Designing a nanobody against an RNase domain protein

The surface that the nanobody covered on this RNase domain protein had two parts: a helical face mixing charged residues with alanines, and a neighbouring stretch of β-strand. None of these binders was made or assayed; the structures and outcomes alike were computed.

Target sequence: MINIESDFDYLCELIIKDHDFVRDGIDTVKEFISISSHEFSTNLQNALARYCATHRLCIKCGEELESYTYEEDRGEICGMPCSERMTEWYCPNCD

Starting nanobody: DVQLVESGGGLVQAGGSLGLSCAASGTISEVNIEGWYRQAPGKQREMVATSISSGSTNYADSAKGRFTISRDNAKNTVYLQMNSLKPEDTAVYYCNYLQYSGTGRLLEYWGQGTQVTVSS

The predicted pose of the binder on its target:
């Protein structure tokens, strides 16, 4: 069975790669989102989010995200300290 | 917050098979990317396979045709089936999870790692 969501991933990638600069491609995808029906717009917006997450790109301006790694203290569970390591990706221009 | 619980791993002979699993729990976004990375001693961590929440998958060239990533969205779990294992597949395998926070930042979580050793 064809997965409709993955078809939107392919469409999003195709639009973005048709441009010399990724930010122009992102802007074009956003234009399609703004003029489309609710269902199409929702699917394309989610595809854009997946694309930007996959490539570590800022959804607003297309710049590469920068990262910061930290441990989040989860307190104690069953008498043992608990923490998790995580990385935040942020845009140096927009954040 | 997201917690990752990896399982699987171990020692296997060349040509053998092994399955890994990674269960994600906590505040799970509908839009996420889960995957497997590996790191052999003295090498950089490399992507093995990724599964986008839309169902799309991506594989490193070294994994194509031998490894299969799958997911169970009801359990927020991804699986990596590794067949035709070779000694060069020996590495620590890490589960990776990416999602946007409520504030719009992209958060990346890593599992603790599980050792896979393939003997010749």
């Amino acid at each position: 069975m064809i997965n409709i969501e993955s078809d939107f991933d392919y469409l999003c990638e195709l639009i973005i790669k048709d441009h010399d600069f990724v930010r122009d491609g992102i802007d074009t995808v956003k234009e399609f989102i703004s003029i489309s029906s609710h269902e199409f717009s929702t699917n394309l917006q989610n595809a854009l989010a997946r694309y930007c997450a996959t490539h570590r790109l800022c959804i607003k301006c297309g710049e590469e995200l920068e990262s910061y790694t930290y441990e989040e203290d989860r307190g104690e569970i069953c008498g043992m300290p608990c923490s998790e390591r995580m990385t935040e990706w942020y845009c140096p221009n927009c954040d | 917050d997201v917690q990752l619980v990896e399982s699987g791993g171990g020692l296997v002979q060349a040509g053998g098979s092994l399955g890994l699993s990674c269960a994600a729990s906590g505040t799970i976004s509908e839009v996420n990317i889960e995957g497997w990375y590996r790191q052999a001693p003295g090498k950089q961590r490399e992507m093995v396979a990724t599964s986008i929440s839309s169902g799309s998958t991506n594989y490193a060239d070294s994994a194509k045709g031998r490894f299969t990533i799958s997911r169970d969205n009801a359990k927020n779990t991804v699986y990596l089936q590794m067949n035709s294992l070779k000694p060069e597949d020996t590495a620590v395998y890490y589960c990776n999870y990416l999602q946007y926070s409520g504030t719009g930042r992209l958060l990346e979580y890593w599992g603790q790692g599980t050792q896979v050793t393939v003997s010749s």

Numbering runs sequentially along each chain, not by an antibody scheme. At the start, the binder's CDR1 and CDR2 lay against the helices, around target D9, R50 and A53. CDR3 reached from A53 past target R56 to the strand bearing T87 and W89. Each variant was built on the best design so far, the incumbent, and compared with it. Mutations always refer to the binder.

1. The S56T+Y100F variant was predicted to bind less tightly than the incumbent. In CDR2, S56 had only grazed target S6 and D9. In CDR3, Y100 had rested on target A49 and A53 and hydrogen-bonded to the A53 backbone. The variant could not be placed reliably on the target, and the two mutations could not be judged separately.

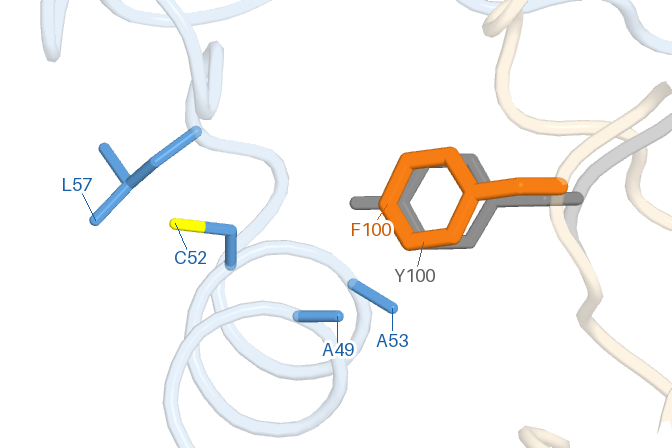
Y100F beside target A49, C52, A53 and L57, with the old side chain gray, the new one orange and target residues blue. Throughout, dashed lines are the polar contacts of just the one model drawn; some don't hold up in repeat predictions, and the text doesn't count them.

2. E30D+Y100F was a large loss for predicted binding. E30, in CDR1, had made no lasting contact with the target, and again no dependable complex emerged. Suspicion fell on the mutation shared with the previous variant.

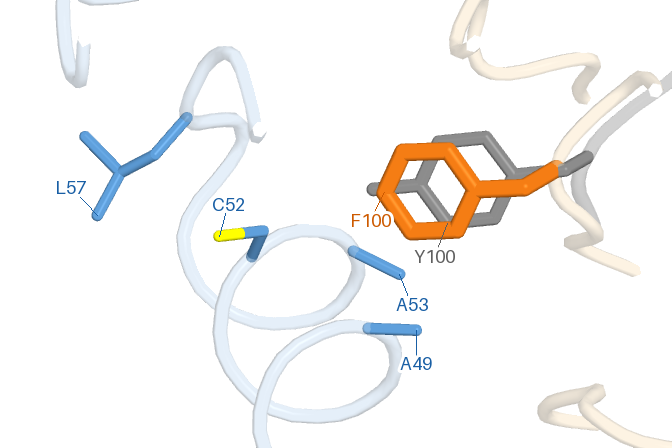
Y100F with target A49, C52, A53 and L57.

3. With Y100F alone, computed binding went down sharply. Phenylalanine keeps the ring but lacks the hydroxyl, and the binding mode became uncertain. The hydrogen bond to the target A53 backbone may have helped to position CDR3 in this particular design.

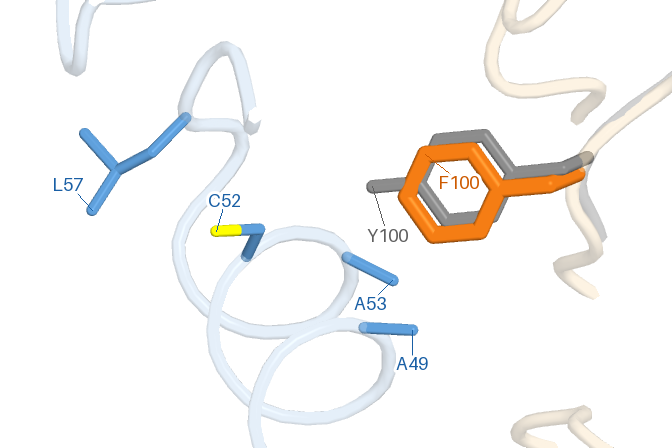
Y100F near A49, C52, A53 and L57 of the target.

4. Introducing Y100H+Y109F gave much looser binding in the model. Histidine offered a smaller, more polar ring to the target's alanines, while the second mutation removed the hydroxyl from a CDR3 residue that had leaned on target M86. With no trustworthy placement, neither could be singled out.

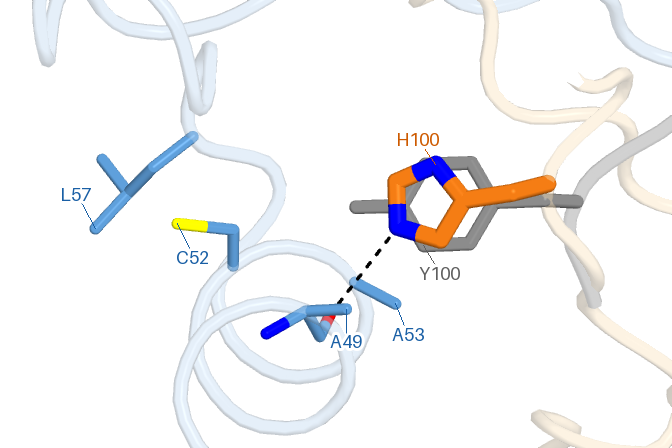
Y100H beside target A49, C52, A53 and L57.

5. For L98A, the prediction was that binding fell steeply. L98, in CDR3, had lain against target R56, whose long side chain offers a nonpolar surface as well as a charge. Alanine probably left that surface uncovered, though the complex was too uncertain to show it.

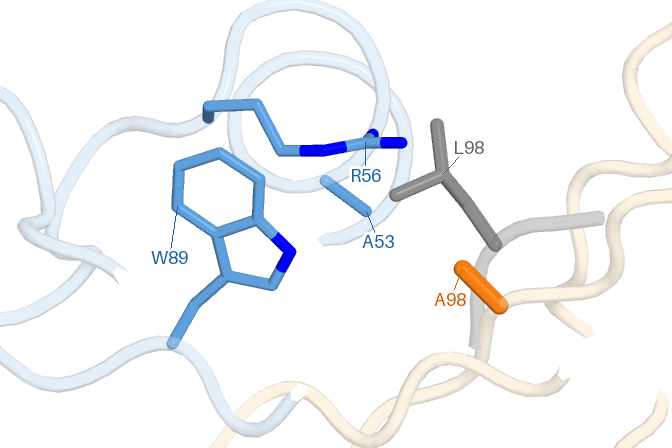
L98A with target A53, R56 and W89.

6. The Q99A variant was expected to bind more tightly, and it became the incumbent. Neither side chain at this CDR3 position touched the target steadily. Elsewhere, binder W110 met target R85, while binder I33 left A53. Binder D1 lost both its salt bridge to R74 and its unfavorable closeness to E72. These shifts did not clearly explain the gain, which may have come from how the loop was arranged.

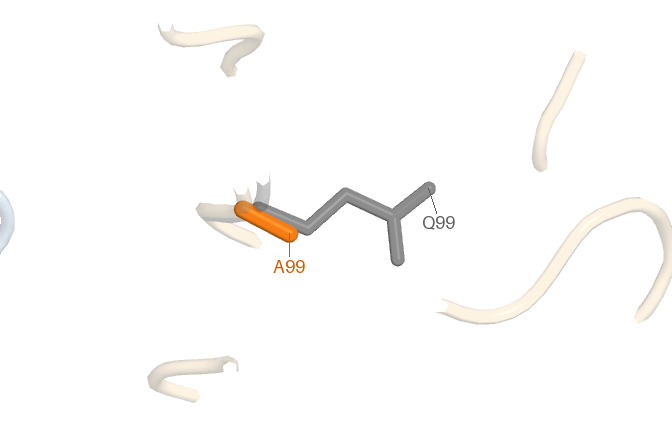
Q99A, with no target residue close enough to be drawn.

7. I52S+Y100F was a gain for predicted binding and was carried forward. In CDR2, I52 had pressed against target R50, whereas serine only brushed R50 and D9. Binder I33 replaced V31 against R50, and binder S56 gained a hydrogen bond to D9. F100 kept target A49 and A53 and added C52.

Why was Y100F tolerated now? In the Q99A incumbent, Y100 no longer showed its hydrogen bond to A53, so the hydroxyl may have become dispensable. I52S may also have let the binder settle differently. The credit belonged to the pair on this background.

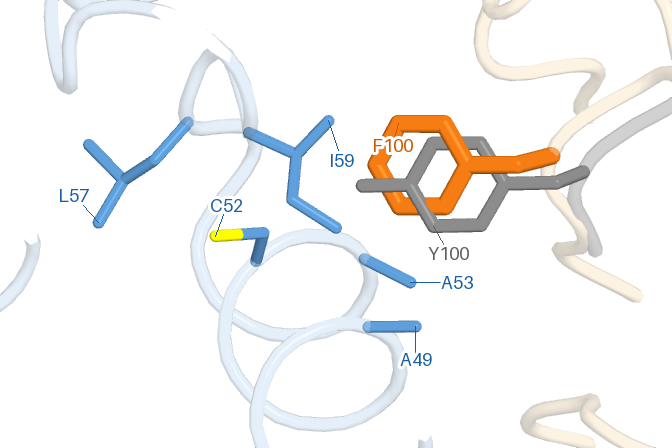
Y100F among target A49, C52, A53, L57 and I59.

8. With I33V+S56T, computed binding went up, and both mutations were kept. The smaller V33, in CDR1, still sat against target R50. T56 retained the hydrogen bond to target D9 and added nonpolar contact with it, plausibly through its extra methyl group. Framework Y37 gained a hydrogen bond to target R56, and binder S52 closed in on R50. Neither mutation was tested alone.

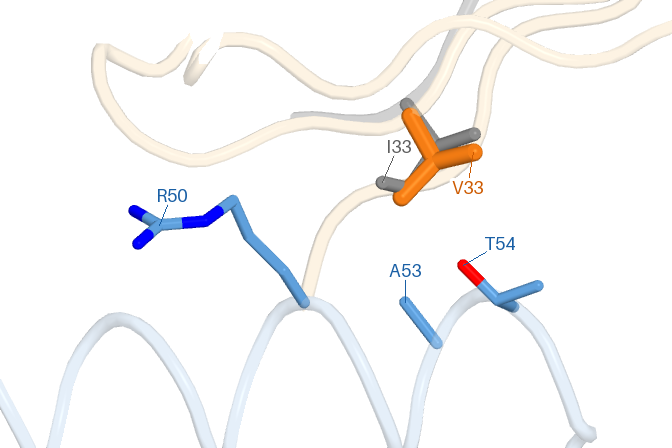
I33V beside target R50, A53 and T54.

9. Introducing E108Q gave much looser predicted binding. This CDR3 residue kept its backbone hydrogen bond to target T87, its hydrogen bond to W89 and its packing against both, but lost the salt bridge to target R56. Contacts of binder V33, T56 and L98 also slipped. Glutamine is nearly the same shape as glutamate, so the negative charge was very likely what mattered.

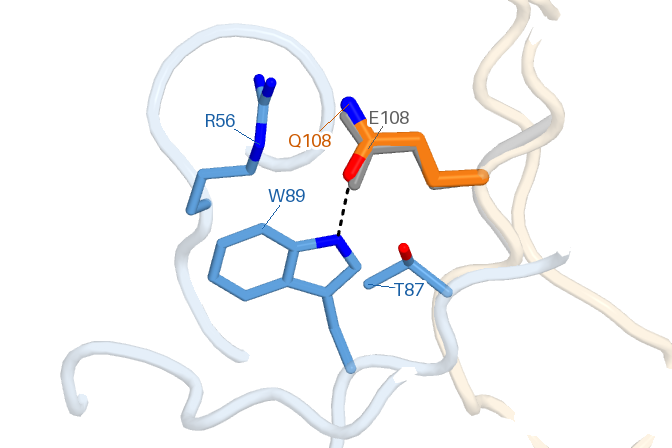
E108Q with target R56, T87 and W89.

10. For V33E, the prediction was that binding dropped steeply. V33 had lain against target R50, so an acid might have seemed a natural partner, yet no credible complex resulted. The position probably used the arginine's nonpolar stem, and enclosing a carboxylate there would carry a cost in lost hydration.

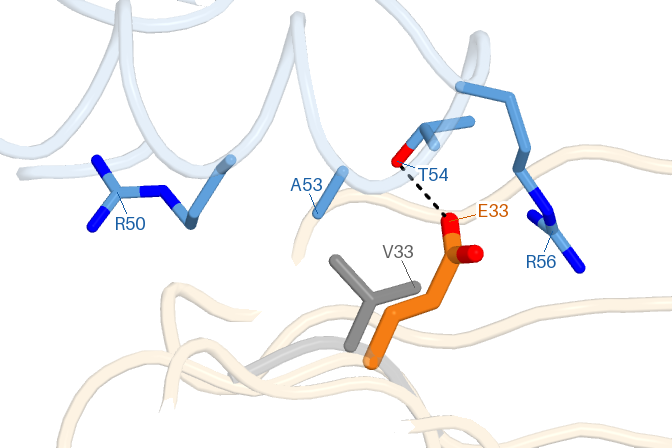
V33E near target R50, A53, T54 and R56.

11. The S54H variant was predicted to bind less tightly than the incumbent. S54, in CDR2, had nestled against target E5 and R50, with a hydrogen bond to D9 and a backbone hydrogen bond to N3. Histidine touched and hydrogen-bonded to E5 but gave up the rest. Its ring was probably too large for the space that serine occupied.

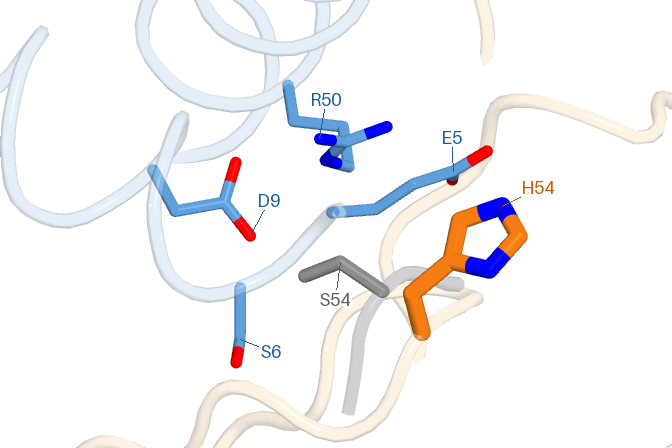
S54H with target E5, S6, D9 and R50.

12. N58S was about neutral for predicted binding, so the incumbent stayed. N58, in CDR2, had only skimmed target T54, and serine made no steady contact. Binder R105 gained some packing against target E88, to no evident benefit. Position 58 appeared peripheral.

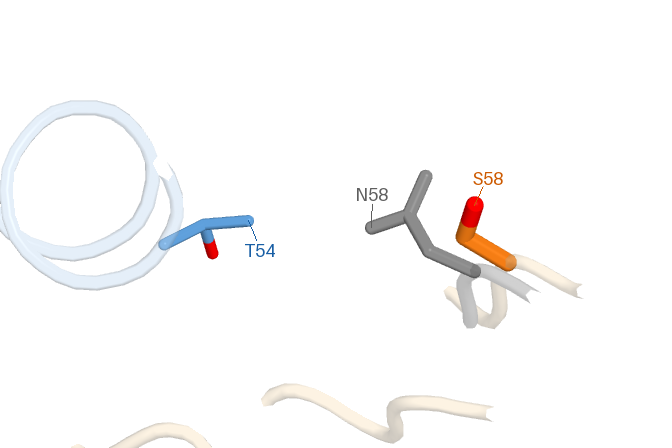
N58S beside target T54.

13. With S54T+L107T, computed binding went down sharply. T54 of the binder preserved the serine's contacts. In CDR3, L107 had lain against target E88, and threonine exchanged that packing for a hydrogen bond, while binder R105 lost touch with target Y90. The visible changes pointed toward position 107, where an exposed hydrogen bond may have been a poor trade, but strain at position 54 could not be excluded.

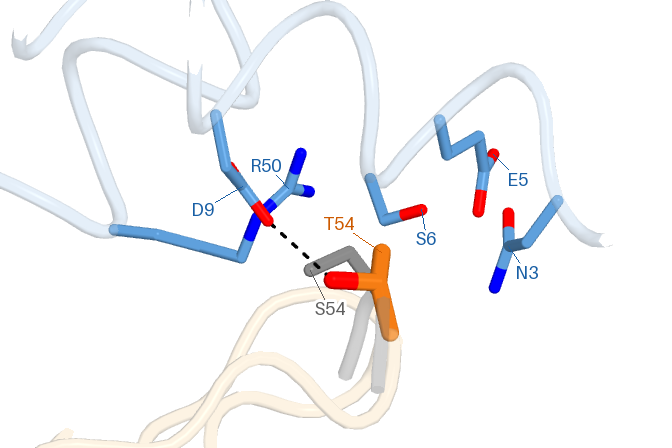
S54T with target N3, E5, S6, D9 and R50.

14. Introducing S54L+Y109W gave much looser binding in the model. L54 still touched target E5 and R50 but lost the hydrogen bonds to D9 and N3. W109 kept target M86 and reached E84 as well. The loss was consistent with a need for a small polar residue at position 54, although the tryptophan may also have contributed.

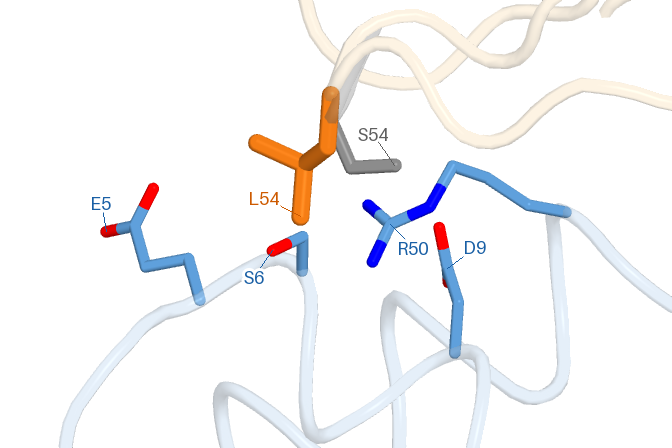
S54L beside target E5, S6, D9 and R50.

15. For L106K, the prediction was that binding fell steeply. L106, in CDR3, had filled a largely nonpolar hollow formed by target A53, R56, L65 and W89, while its backbone hydrogen-bonded to that of W89. The lysine variant had no reliable placement. A positive charge was presumably unwelcome in that hollow, especially beside an arginine.

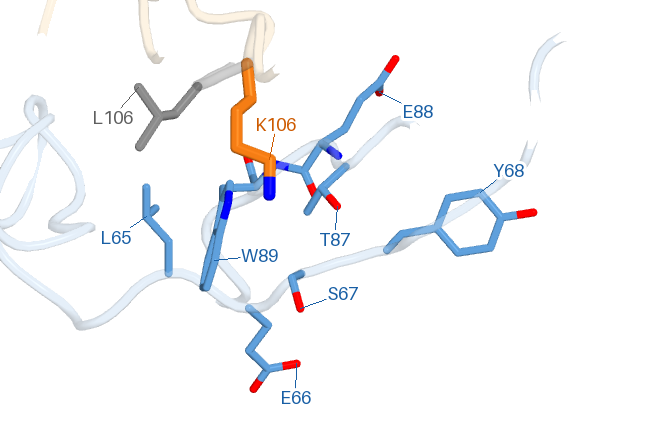
L106K laid onto the earlier design's pose, with target L65, Y68, T87, E88 and W89 among the residues drawn.

16. The L106T variant was expected to bind far less tightly than the incumbent. It too left the binding mode unresolved. Threonine is uncharged, so charge could not be the whole explanation at this position. It was probably too short and polar to fill the space between target A53, L65 and W89.

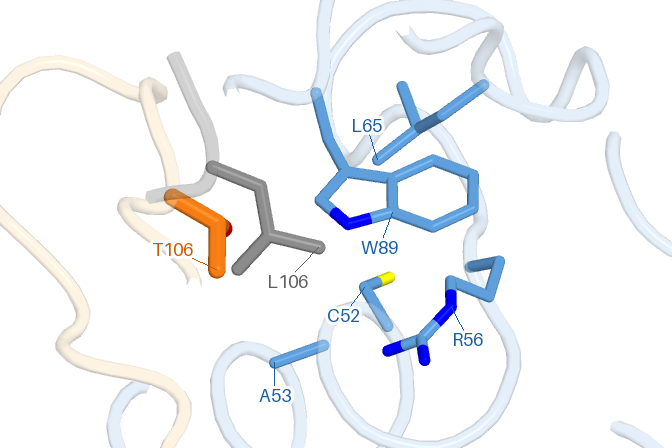
L106T with target C52, A53, R56, L65 and W89.

17. L106S+L107F was a large loss for predicted binding. Serine removed still more of the leucine's bulk, and phenylalanine replaced the leucine that had lain against target E88. No convincing complex formed. Given the previous two variants, L106S could have sufficed to cause this, so little was learned about F107.

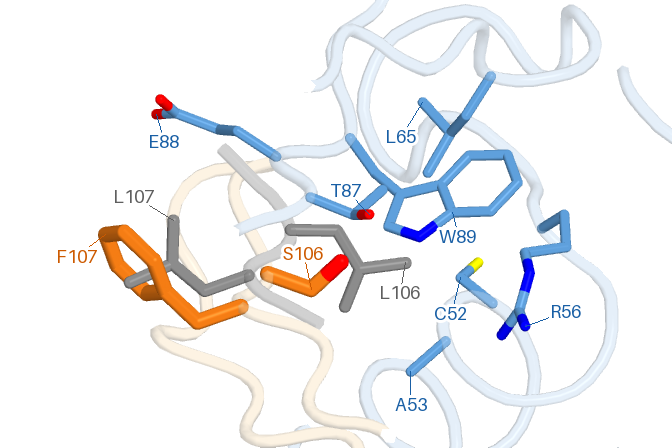
L106S+L107F near target A53, R56, L65, T87, E88 and W89.

18. With S52Y, computed binding went up, and the variant became the incumbent. S52 had touched only target R50, whereas tyrosine spread across D9, R50 and T54. Binder V33 also gained contact with target T54. A broad ring with a polar tip probably suited this partly charged face, and small size had evidently not been a requirement at position 52.

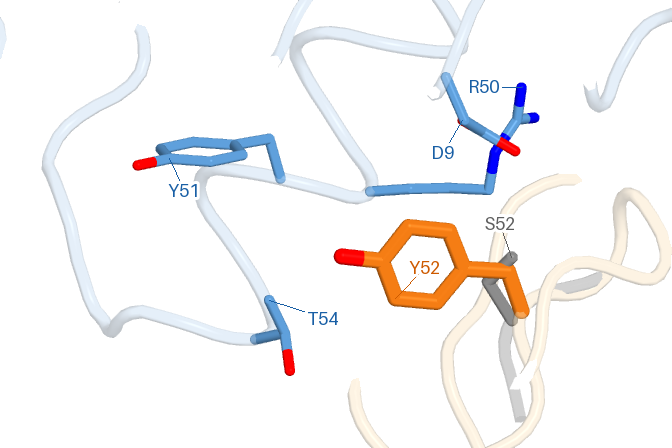
S52Y with target D9, R50, Y51 and T54.

That last incumbent was the best design overall. It differed from the start by I33V+I52Y+S56T+Q99A+Y100F and was predicted to bind far better, with a confidently modelled interface.

Final nanobody: DVQLVESGGGLVQAGGSLGLSCAASGTISEVNVEGWYRQAPGKQREMVATSYSSGTTNYADSAKGRFTISRDNAKNTVYLQMNSLKPEDTAVYYCNYLAFSGTGRLLEYWGQGTQVTVSS

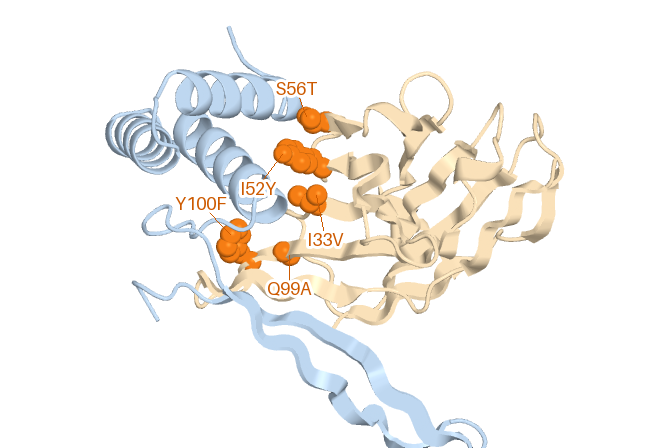
The whole final complex, with the target pale blue, the binder pale orange and the side chains that differ from the start as orange spheres.

What did this target want from a binder? In CDR3, the predictions favored leucine at 106 in the hollow beside target W89, leucine at 98 against R56, and a negative charge at 108 to pair with R56. Backbone hydrogen bonds from 106 and 108 tied the loop to the target strand. They also favored alanine at 99 and an aromatic ring at 100 over target A49 and A53, with phenylalanine succeeding only alongside Q99A and I52S.

On the helical face, they favored a small nonpolar residue at 33 and tyrosine at 52, both against target R50, with serine at 54 and threonine at 56 hydrogen-bonding to D9. They disfavored polar or charged residues at 106, an acid at 33, a neutral amide at 108, a truncated side chain at 98 and bulky residues at 54.